# Reading a nanobody interface on a DUF1905 domain

The nanobody covers a surface of strands and loops on a DUF1905 domain-containing protein from Paucilactobacillus nenjiangensis. This surface offers exposed strand backbone, a patch of nonpolar side chains and a loop rich in aspartate and asparagine.

Target sequence: MESKHFTYDTKIQQSEIGKGGAFVIFPFNIKAMFDKGRVKVNAKFDGVSYSGSVVNMGLKDNDGNVCYILGITKAIRKEIQKEIGDNVNVEVDVIP

Starting nanobody: QVQLVESGGGLVQPGGSLRLSCAASGFTFSDYDMGWFRQDPGKEREFVAALIVRGDTKAYADSVKGRFTISRDNAKNTLYLQMNNPKPEDTAVYYCARGKRSLYIYSESEIAYWGQGTQVTVSS

The two are predicted to dock like this:
Amino acid sequence: MESKHFTYDTKIQQSEIGKGGAFVIFPFNIKAMFDKGRVKVNAKFDGVSYSGSVVNMGLKDNDGNVCYILGITKAIRKEIQKEIGDNVNVEVDVIP
Amino acid sequence: QVQLVESGGGLVQPGGSLRLSCAASGFTFSDYDMGWFRQDPGKEREFVAALIVRGDTKAYADSVKGRFTISRDNAKNTLYLQMNNPKPEDTAVYYCARGKRSLYIYSESEIAYWGQGTQVTVSS
């Protein structure tokens, strides 16, 4: 299955890198789908637009598979009135 | 031995509701990503919804977003798909699936185990 548009609900998690940052997972295998280790995206967090990248920052699942992430800035968190630990609706459009 | 057994399928009218269940055994239920796929005759299985342990994440295909809800009850080792406002195009055999502990249960190739399937028919 090939798709450029993704929608999911996930928890906002605290970044272990760069202390004070936050991210959401991107639960799709961008290497398998796009043959890339990172992709540029247009995203929405609870309907609020964000342009960024889905990246590999070293997070792995229990089987050693890459867990890709998408950052969620402090400005976005303030606008949607959510904090680390809260659920957020994420929409992602991948830019080839 | 991993077993996934779907139930709750049947005939439903458009605009109604139906809840599918998937009883799971043979593994630590709460540790694994799980999902629902569906299939029309002669076609490949299509992703419907996933429940991913990391981040308590729920993902849906665009065609069912806002109408279907995936959930689970860890005490009963059961995965659910609540199908609200079904449409005729939702007619298919629905399969419960368990991932390889991977976050990537979006595609059929990431699935380690399948249930037998349960038929859902949405009449016009």

All structures and binding outcomes here are computational predictions, and none has been measured. Numbering is sequential along each chain rather than by an antibody scheme. Mutations are always in the binder, and each variant is compared with the parent sequence, the best design up to that point.

## The CDR2 and CDR3 contact loops

Q: In CDR2, R54 lies against target I25, L59 and C67 and hydrogen-bonds to the backbone of target K60. What does R54L do?

A: Predicted affinity is about the same, and the parent sequence stays. Leucine keeps only the contacts with target I25 and C67, suggesting that nonpolar contact can stand in for arginine's charged tip.

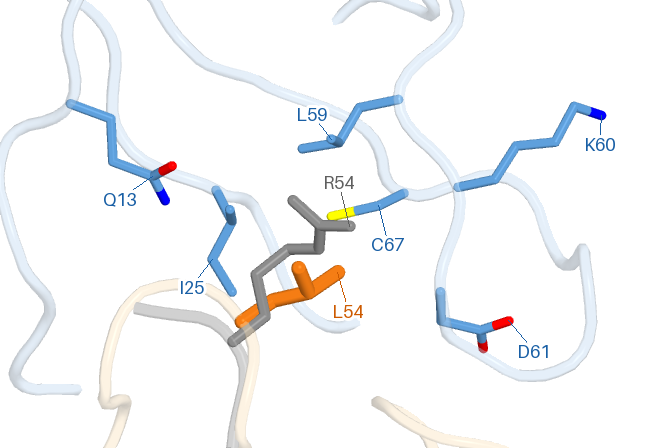
R54L near target I25, L59, K60 and C67, with the old side chain gray, the new one orange and target residues blue. Throughout, dashed lines are the polar contacts of just the one model drawn; a bond that most other predictions lack is treated as absent in the text.

Q: In CDR3, Y104 contacts target F28, N29 and Y68 and hydrogen-bonds to the V66 backbone, while Y106 rests on target F6 and F28. How does Y104D/Y106I fare?

A: It is predicted to diminish binding. D104 only grazes target N29 and M33, and I106 retains just target F28. Lost aromatic packing is the likely cost, though the mutations cannot be separated.

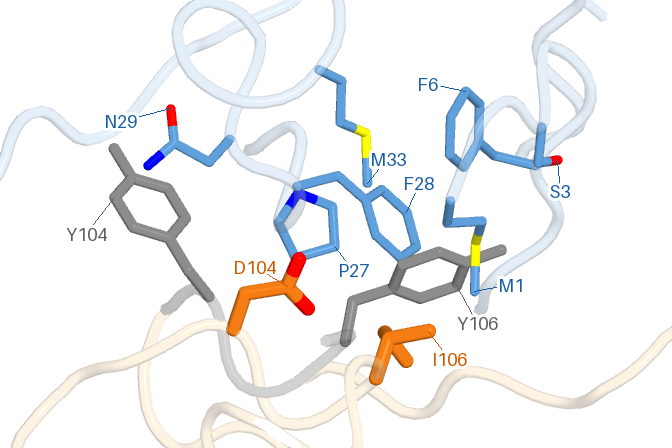
Y104D/Y106I near target F6, F28, N29 and M33.

Q: The backbone of binder G55 hydrogen-bonds to target T10 and K11, and Y104 lies against target F28, N29 and Y68. What follows from G55N/Y104V?

A: Predicted affinity is much lower, and no reliable bound arrangement emerges. Crowding at the strand, loss of the ring or both may be responsible.

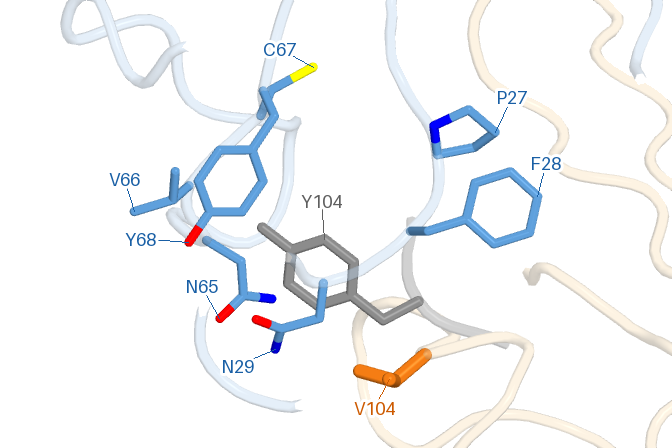
Y104V near target F28, N29, V66 and Y68.

Q: Binder T57 nestles among target Y8, T10, I25 and P27, hydrogen-bonding to T10, while Y106 covers target F6 and F28. What about T57K/Y106N?

A: This pair is predicted to diminish binding sharply, leaving the nanobody's placement uncertain. Lysine may be too long for threonine's niche, and asparagine offers the phenylalanines little nonpolar surface.

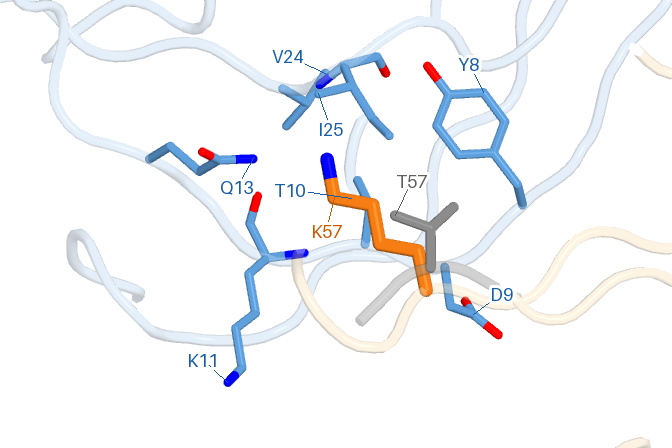
T57K, overlaid on the parent's pose, near target Y8, T10 and I25.

## Around the target's acidic loop

Q: In CDR3, R101 leans on target D63, and L103 only brushes target P27, D61 and C67. What does R101S/L103T do?

A: It is predicted to boost binding greatly and becomes the parent sequence. S101 makes only faint contact, while T103 hydrogen-bonds to target D61 and contacts C67. Small hydroxyl side chains plausibly suit this polar loop, though neither mutation is tested alone.

Elsewhere, framework Y60 gains a backbone hydrogen bond with target T7, and framework D62 meets target H5. Binder Y104 adds target P27, while T57 loses target I25.

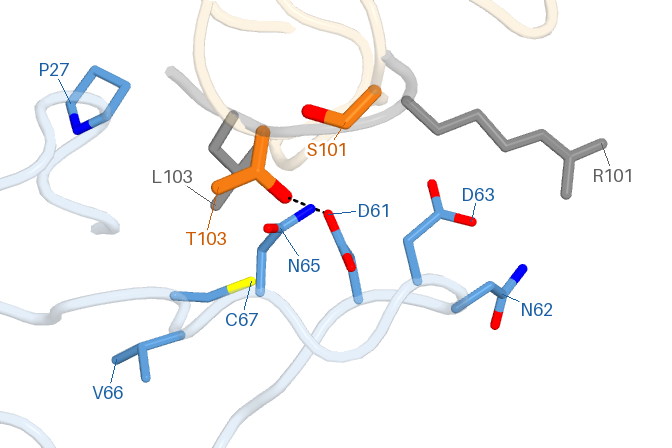
R101S/L103T near target D61, D63, N65 and C67.

Q: Binder T57 now sits against target Y8 and T10, and S101 skims target D61, D63 and N65. How does T57K/S101F compare?

A: Predicted affinity is far lower, with no dependable model of the complex. T57K again accompanies a large loss, but a bulky phenyl ring beside the acidic loop could also contribute.

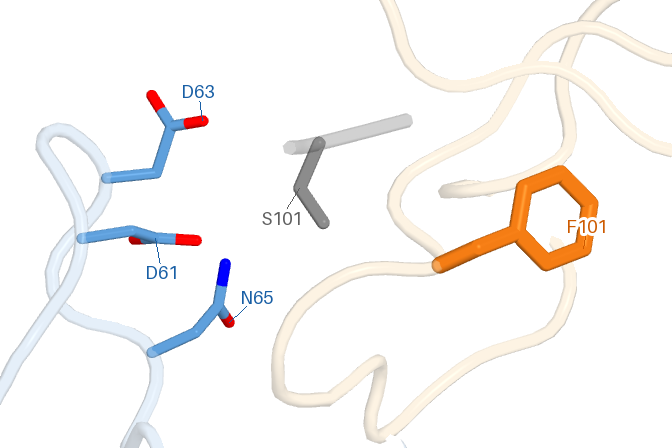
S101F, overlaid on the parent's pose, near target D61, D63 and N65.

Q: Binder S101 borders the acidic loop, and Y104 engages target P27, F28, N29, V66 and Y68. What happens with S101T/Y104R?

A: Predicted affinity is much lower. T101 reaches target D63, but R104 scarcely meets target P27 and N65, and framework contacts with target H5, T7 and E91 disappear. Flexible, charged arginine probably cannot replace the ring's packing.

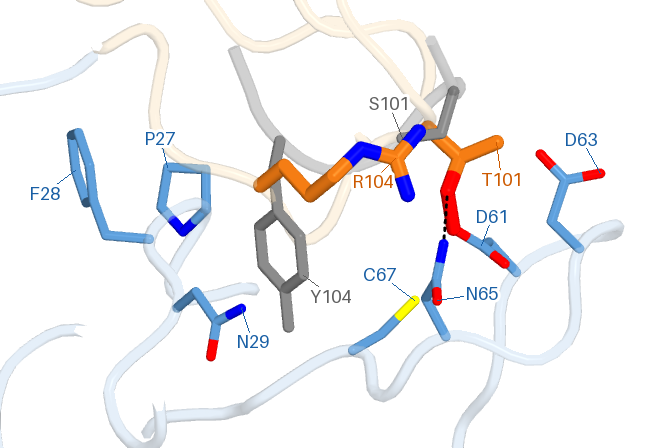
S101T/Y104R near target P27, F28, D63 and N65.

Q: Binder R54 contacts target I25, D61 and C67 and bonds to the K60 backbone. What does R54N do?

A: The mutation is predicted to diminish binding. N54 keeps target I25 and hydrogen-bonds to Q13, but the framework loses target H5, T7 and E91. Since leucine is tolerated in the starting design, asparagine may offer too little nonpolar surface.

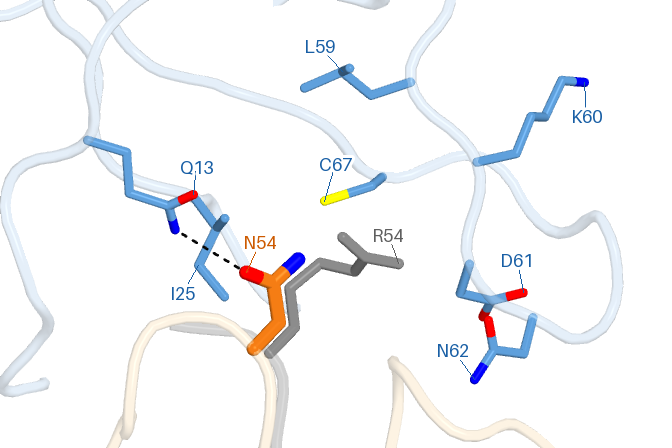
R54N near target Q13, I25, K60 and C67.

## The target's helix and strands

Q: S107 in CDR3 has no consistent partner on the target. What comes of S107L?

A: Predicted affinity is higher, and S107L joins the parent sequence. Leucine settles against M33 in the target's helix, probably extending the hydrophobic interface where serine is too short and polar.

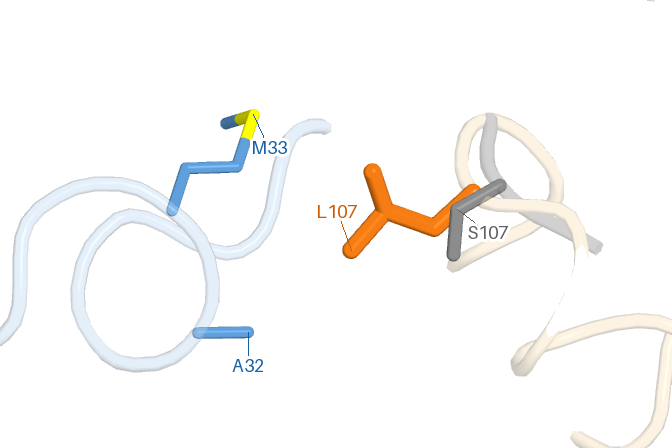
S107L near target A32 and M33.

Q: Binder G55 holds target T10 and K11 through its backbone alone. How does G55Y fare?

A: It is predicted to diminish binding greatly. Those hydrogen bonds persist, the ring meets target Q13 and I25, and binder D56 gains target K11. These contacts do not explain the loss, although strain from the added bulk is possible.

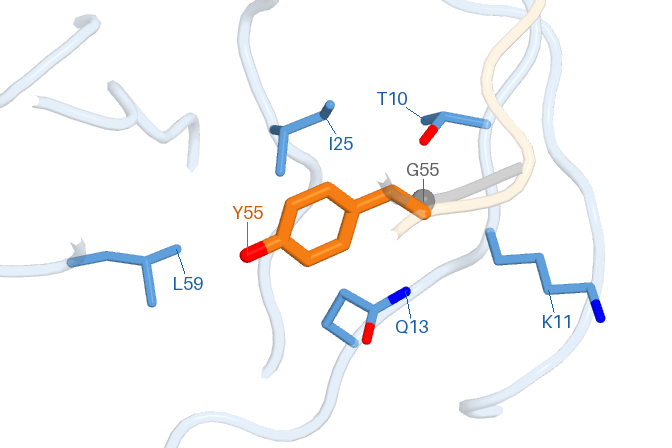
G55Y near target T10, K11, Q13 and I25.

Q: Binder G55 bonds to target T10 and K11, and T57 contacts target Y8 and T10. What does G55F/T57V do?

A: Predicted affinity is far lower, and the nanobody cannot be placed reliably. Phenylalanine resembles tyrosine in bulk, while valine lacks threonine's hydrogen-bonding hydroxyl, so either could be costly.

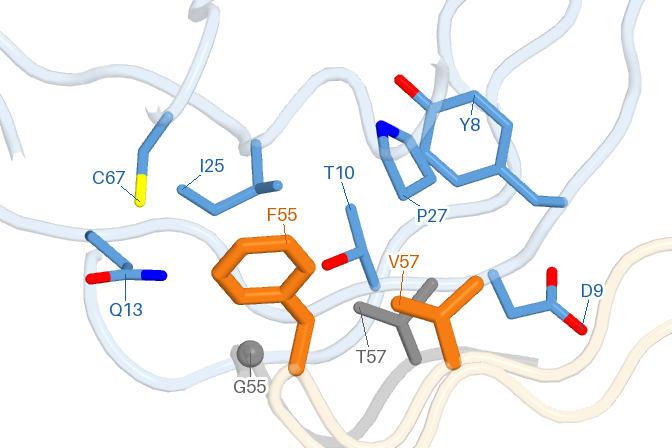
G55F/T57V near target Y8, T10, Q13 and I25.

Q: Binder R54 touches target I25 and C67, G55 bonds to the strand, and S101 grazes the acidic loop. What about R54K/G55V/S101N?

A: Together they are predicted to diminish binding severely, with no trustworthy bound structure. Branched valine may fit poorly in glycine's place, but its effect is not isolated.

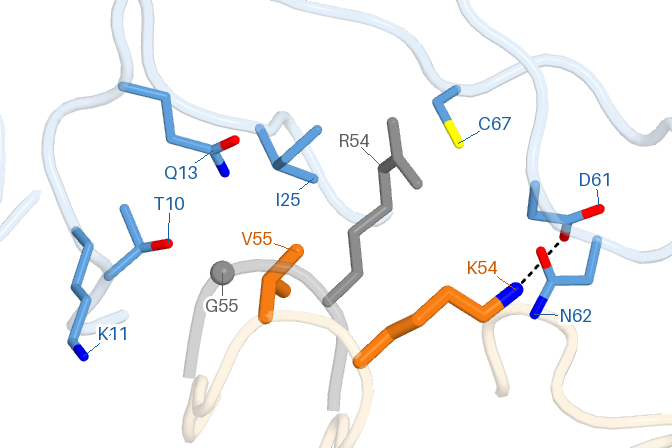
R54K/G55V near target T10, K11, I25 and C67.

Q: Binder T57 fits against target Y8 and hydrogen-bonds to T10. What does T57Y do alone?

A: Predicted affinity is much lower, and no convincing complex forms in the model. This single mutation suggests that the site has little room for a large side chain, consistent with both T57K variants.

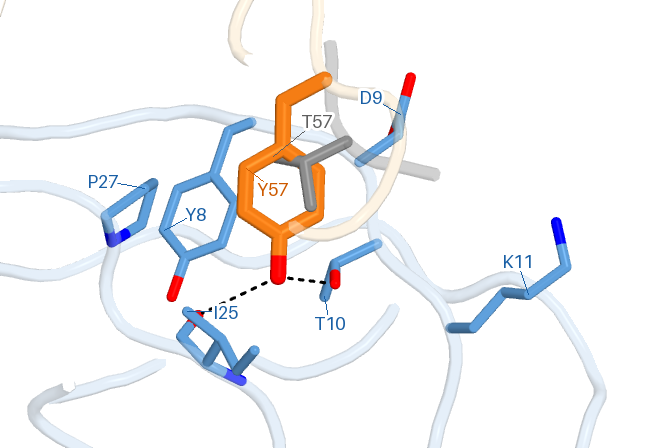
T57Y near target Y8, T10, I25 and P27.

## CDR3 against the target's loops

Q: Binder R54 rests on target I25 and C67, while T103 hydrogen-bonds to target D61 and touches C67. How does R54I/T103L compare?

A: It is predicted to diminish binding steeply. I54 contacts target I25 and D61. L103 contacts target D61 and C67 without a hydrogen bond, and the framework loses target H5, T7 and E91. Surrounding a carboxylate with nonpolar groups while removing its partner is a plausible penalty.

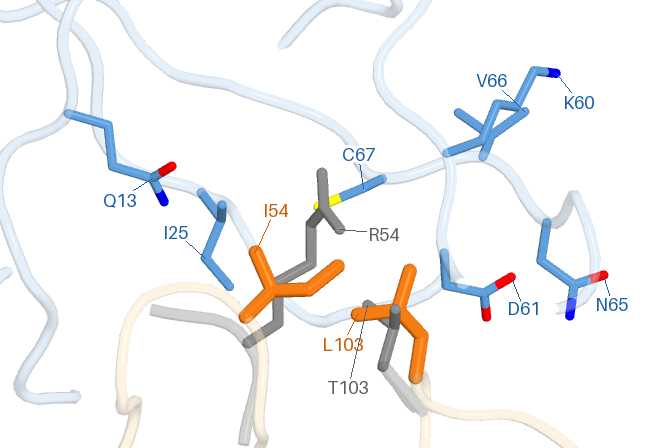
R54I/T103L near target I25, D61 and C67.

Q: Binder T103 bonds to target D61, and Y104 spans target P27, F28, N29, N65 and Y68 while bonding to V66. What follows from T103V/Y104L?

A: Predicted affinity is far lower. V103 hardly reaches target D61 and N65, and L104 merely brushes target P27, although T57 regains target I25. Removing both hydroxyls and the ring probably loosens CDR3's hold.

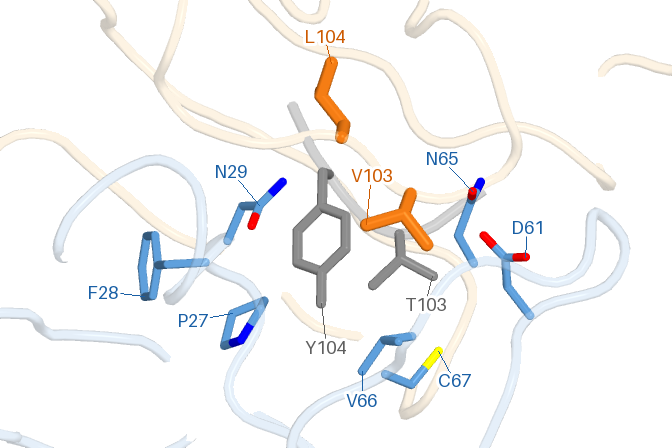
T103V/Y104L near target P27, F28, D61 and V66.

## CDR2 along the target's strand

Q: Binder G55 bonds to target T10 and K11, T57 contacts target Y8 and T10, and S101 skims the acidic loop. What does G55A/T57L/S101T do?

A: The variant is predicted to diminish binding greatly, and its docking is uncertain. T57L is a plausible cause, since it adds bulk and removes a hydroxyl at a sensitive position, but the other mutations may contribute.

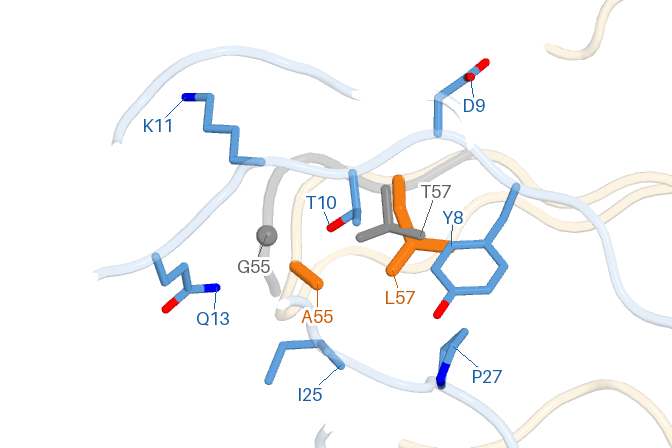
G55A/T57L near target Y8, T10, K11 and I25.

Q: What does G55A do alone, where the binder's backbone bonds to target T10 and K11?

A: Predicted affinity is essentially unchanged, so the parent sequence stays. A55 keeps the bond to target K11, loses that to T10 and touches I25. A methyl group apparently fits, which points to T57L or S101T in the previous variant.

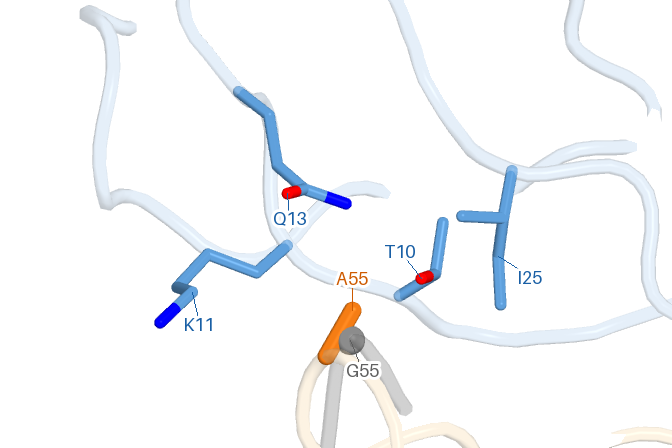
G55A near target T10, K11 and I25.

Q: D33 in CDR1 makes no stable target contact, R54 touches target I25 and C67, and G55 bonds to the strand. How does D33S/R54T/G55A fare?

A: It is predicted to boost binding and becomes the parent sequence. S33 still has no regular partner. T54 and A55 both contact target I25, and position 55 gives up its backbone hydrogen bonds.

Binder S102 gains a hydrogen bond to target D63, T103 trades target C67 for P27, and binder K65 loses its salt bridge with target E91. The gain may reflect a small reseating of the loops, and no single mutation can be credited.

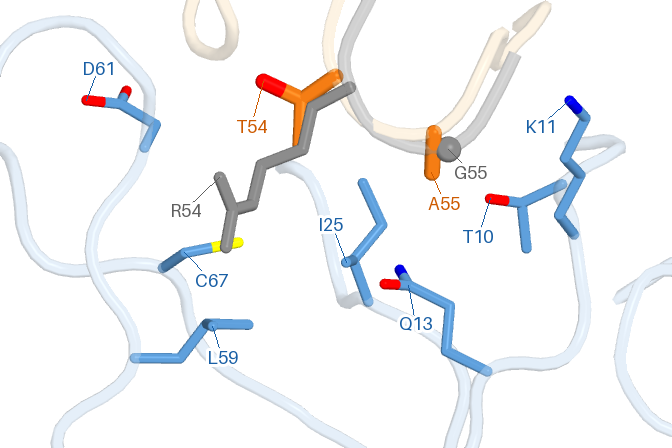
R54T/G55A near target T10, K11, I25 and C67.

## CDR3 between loop and helix

Q: Binder T103 contacts target P27 and bonds to D61, L107 rests on target M33, and E110 grazes target N29. What does T103W/L107N/E110D do?

A: Predicted affinity is much lower. W103 spreads over target P27, D61, N65 and C67 without the hydrogen bond, while N107 and D110 make no lasting contact. Binder Y104 loses target Y68, although binder K65 regains target E91. Losing the hydroxyl and the helix contact probably outweighs tryptophan's extra surface.

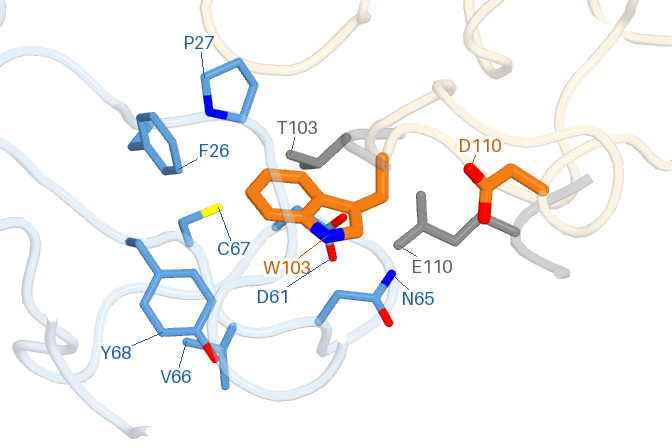
T103W/E110D near target P27, D61, N65 and C67.

## The whole interface

The best design overall carries D33S/R54T/G55A/R101S/L103T/S107L. Its interface is modelled with confidence, and its predicted affinity is far higher than the starting nanobody's.

Final sequence: QVQLVESGGGLVQPGGSLRLSCAASGFTFSDYSMGWFRQDPGKEREFVAALIVTADTKAYADSVKGRFTISRDNAKNTLYLQMNNPKPEDTAVYYCARGKSSTYIYLESEIAYWGQGTQVTVSS

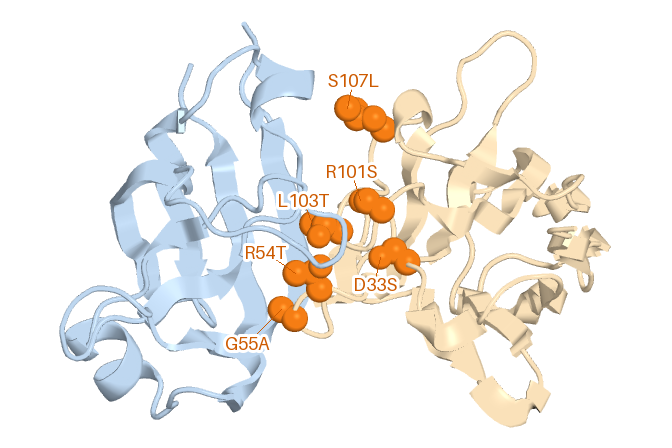
The final complex, with the target pale blue, the binder pale orange and side chains that differ from the start as orange spheres.

Along the target's strand, the predictions favor a compact CDR2: threonine at binder position 57 against target Y8 and T10, and glycine or alanine at 55. Binder position 54 is more permissive, accepting arginine, leucine or, in combination, threonine beside target I25. The backbones of binder K58 and Y60 pair with target D9 and T7.

In CDR3, they favor serine at 101 together with threonine at 103, which hydrogen-bonds to target D61. Tyrosines at 104 and 106 cover the patch around target F28, though neither is mutated alone, and leucine at 107 reaches target M33.

The predictions argue against bulky residues at binder positions 55 and 57, asparagine at 54, and combinations that remove the hydroxyl at 103 or the ring at 104.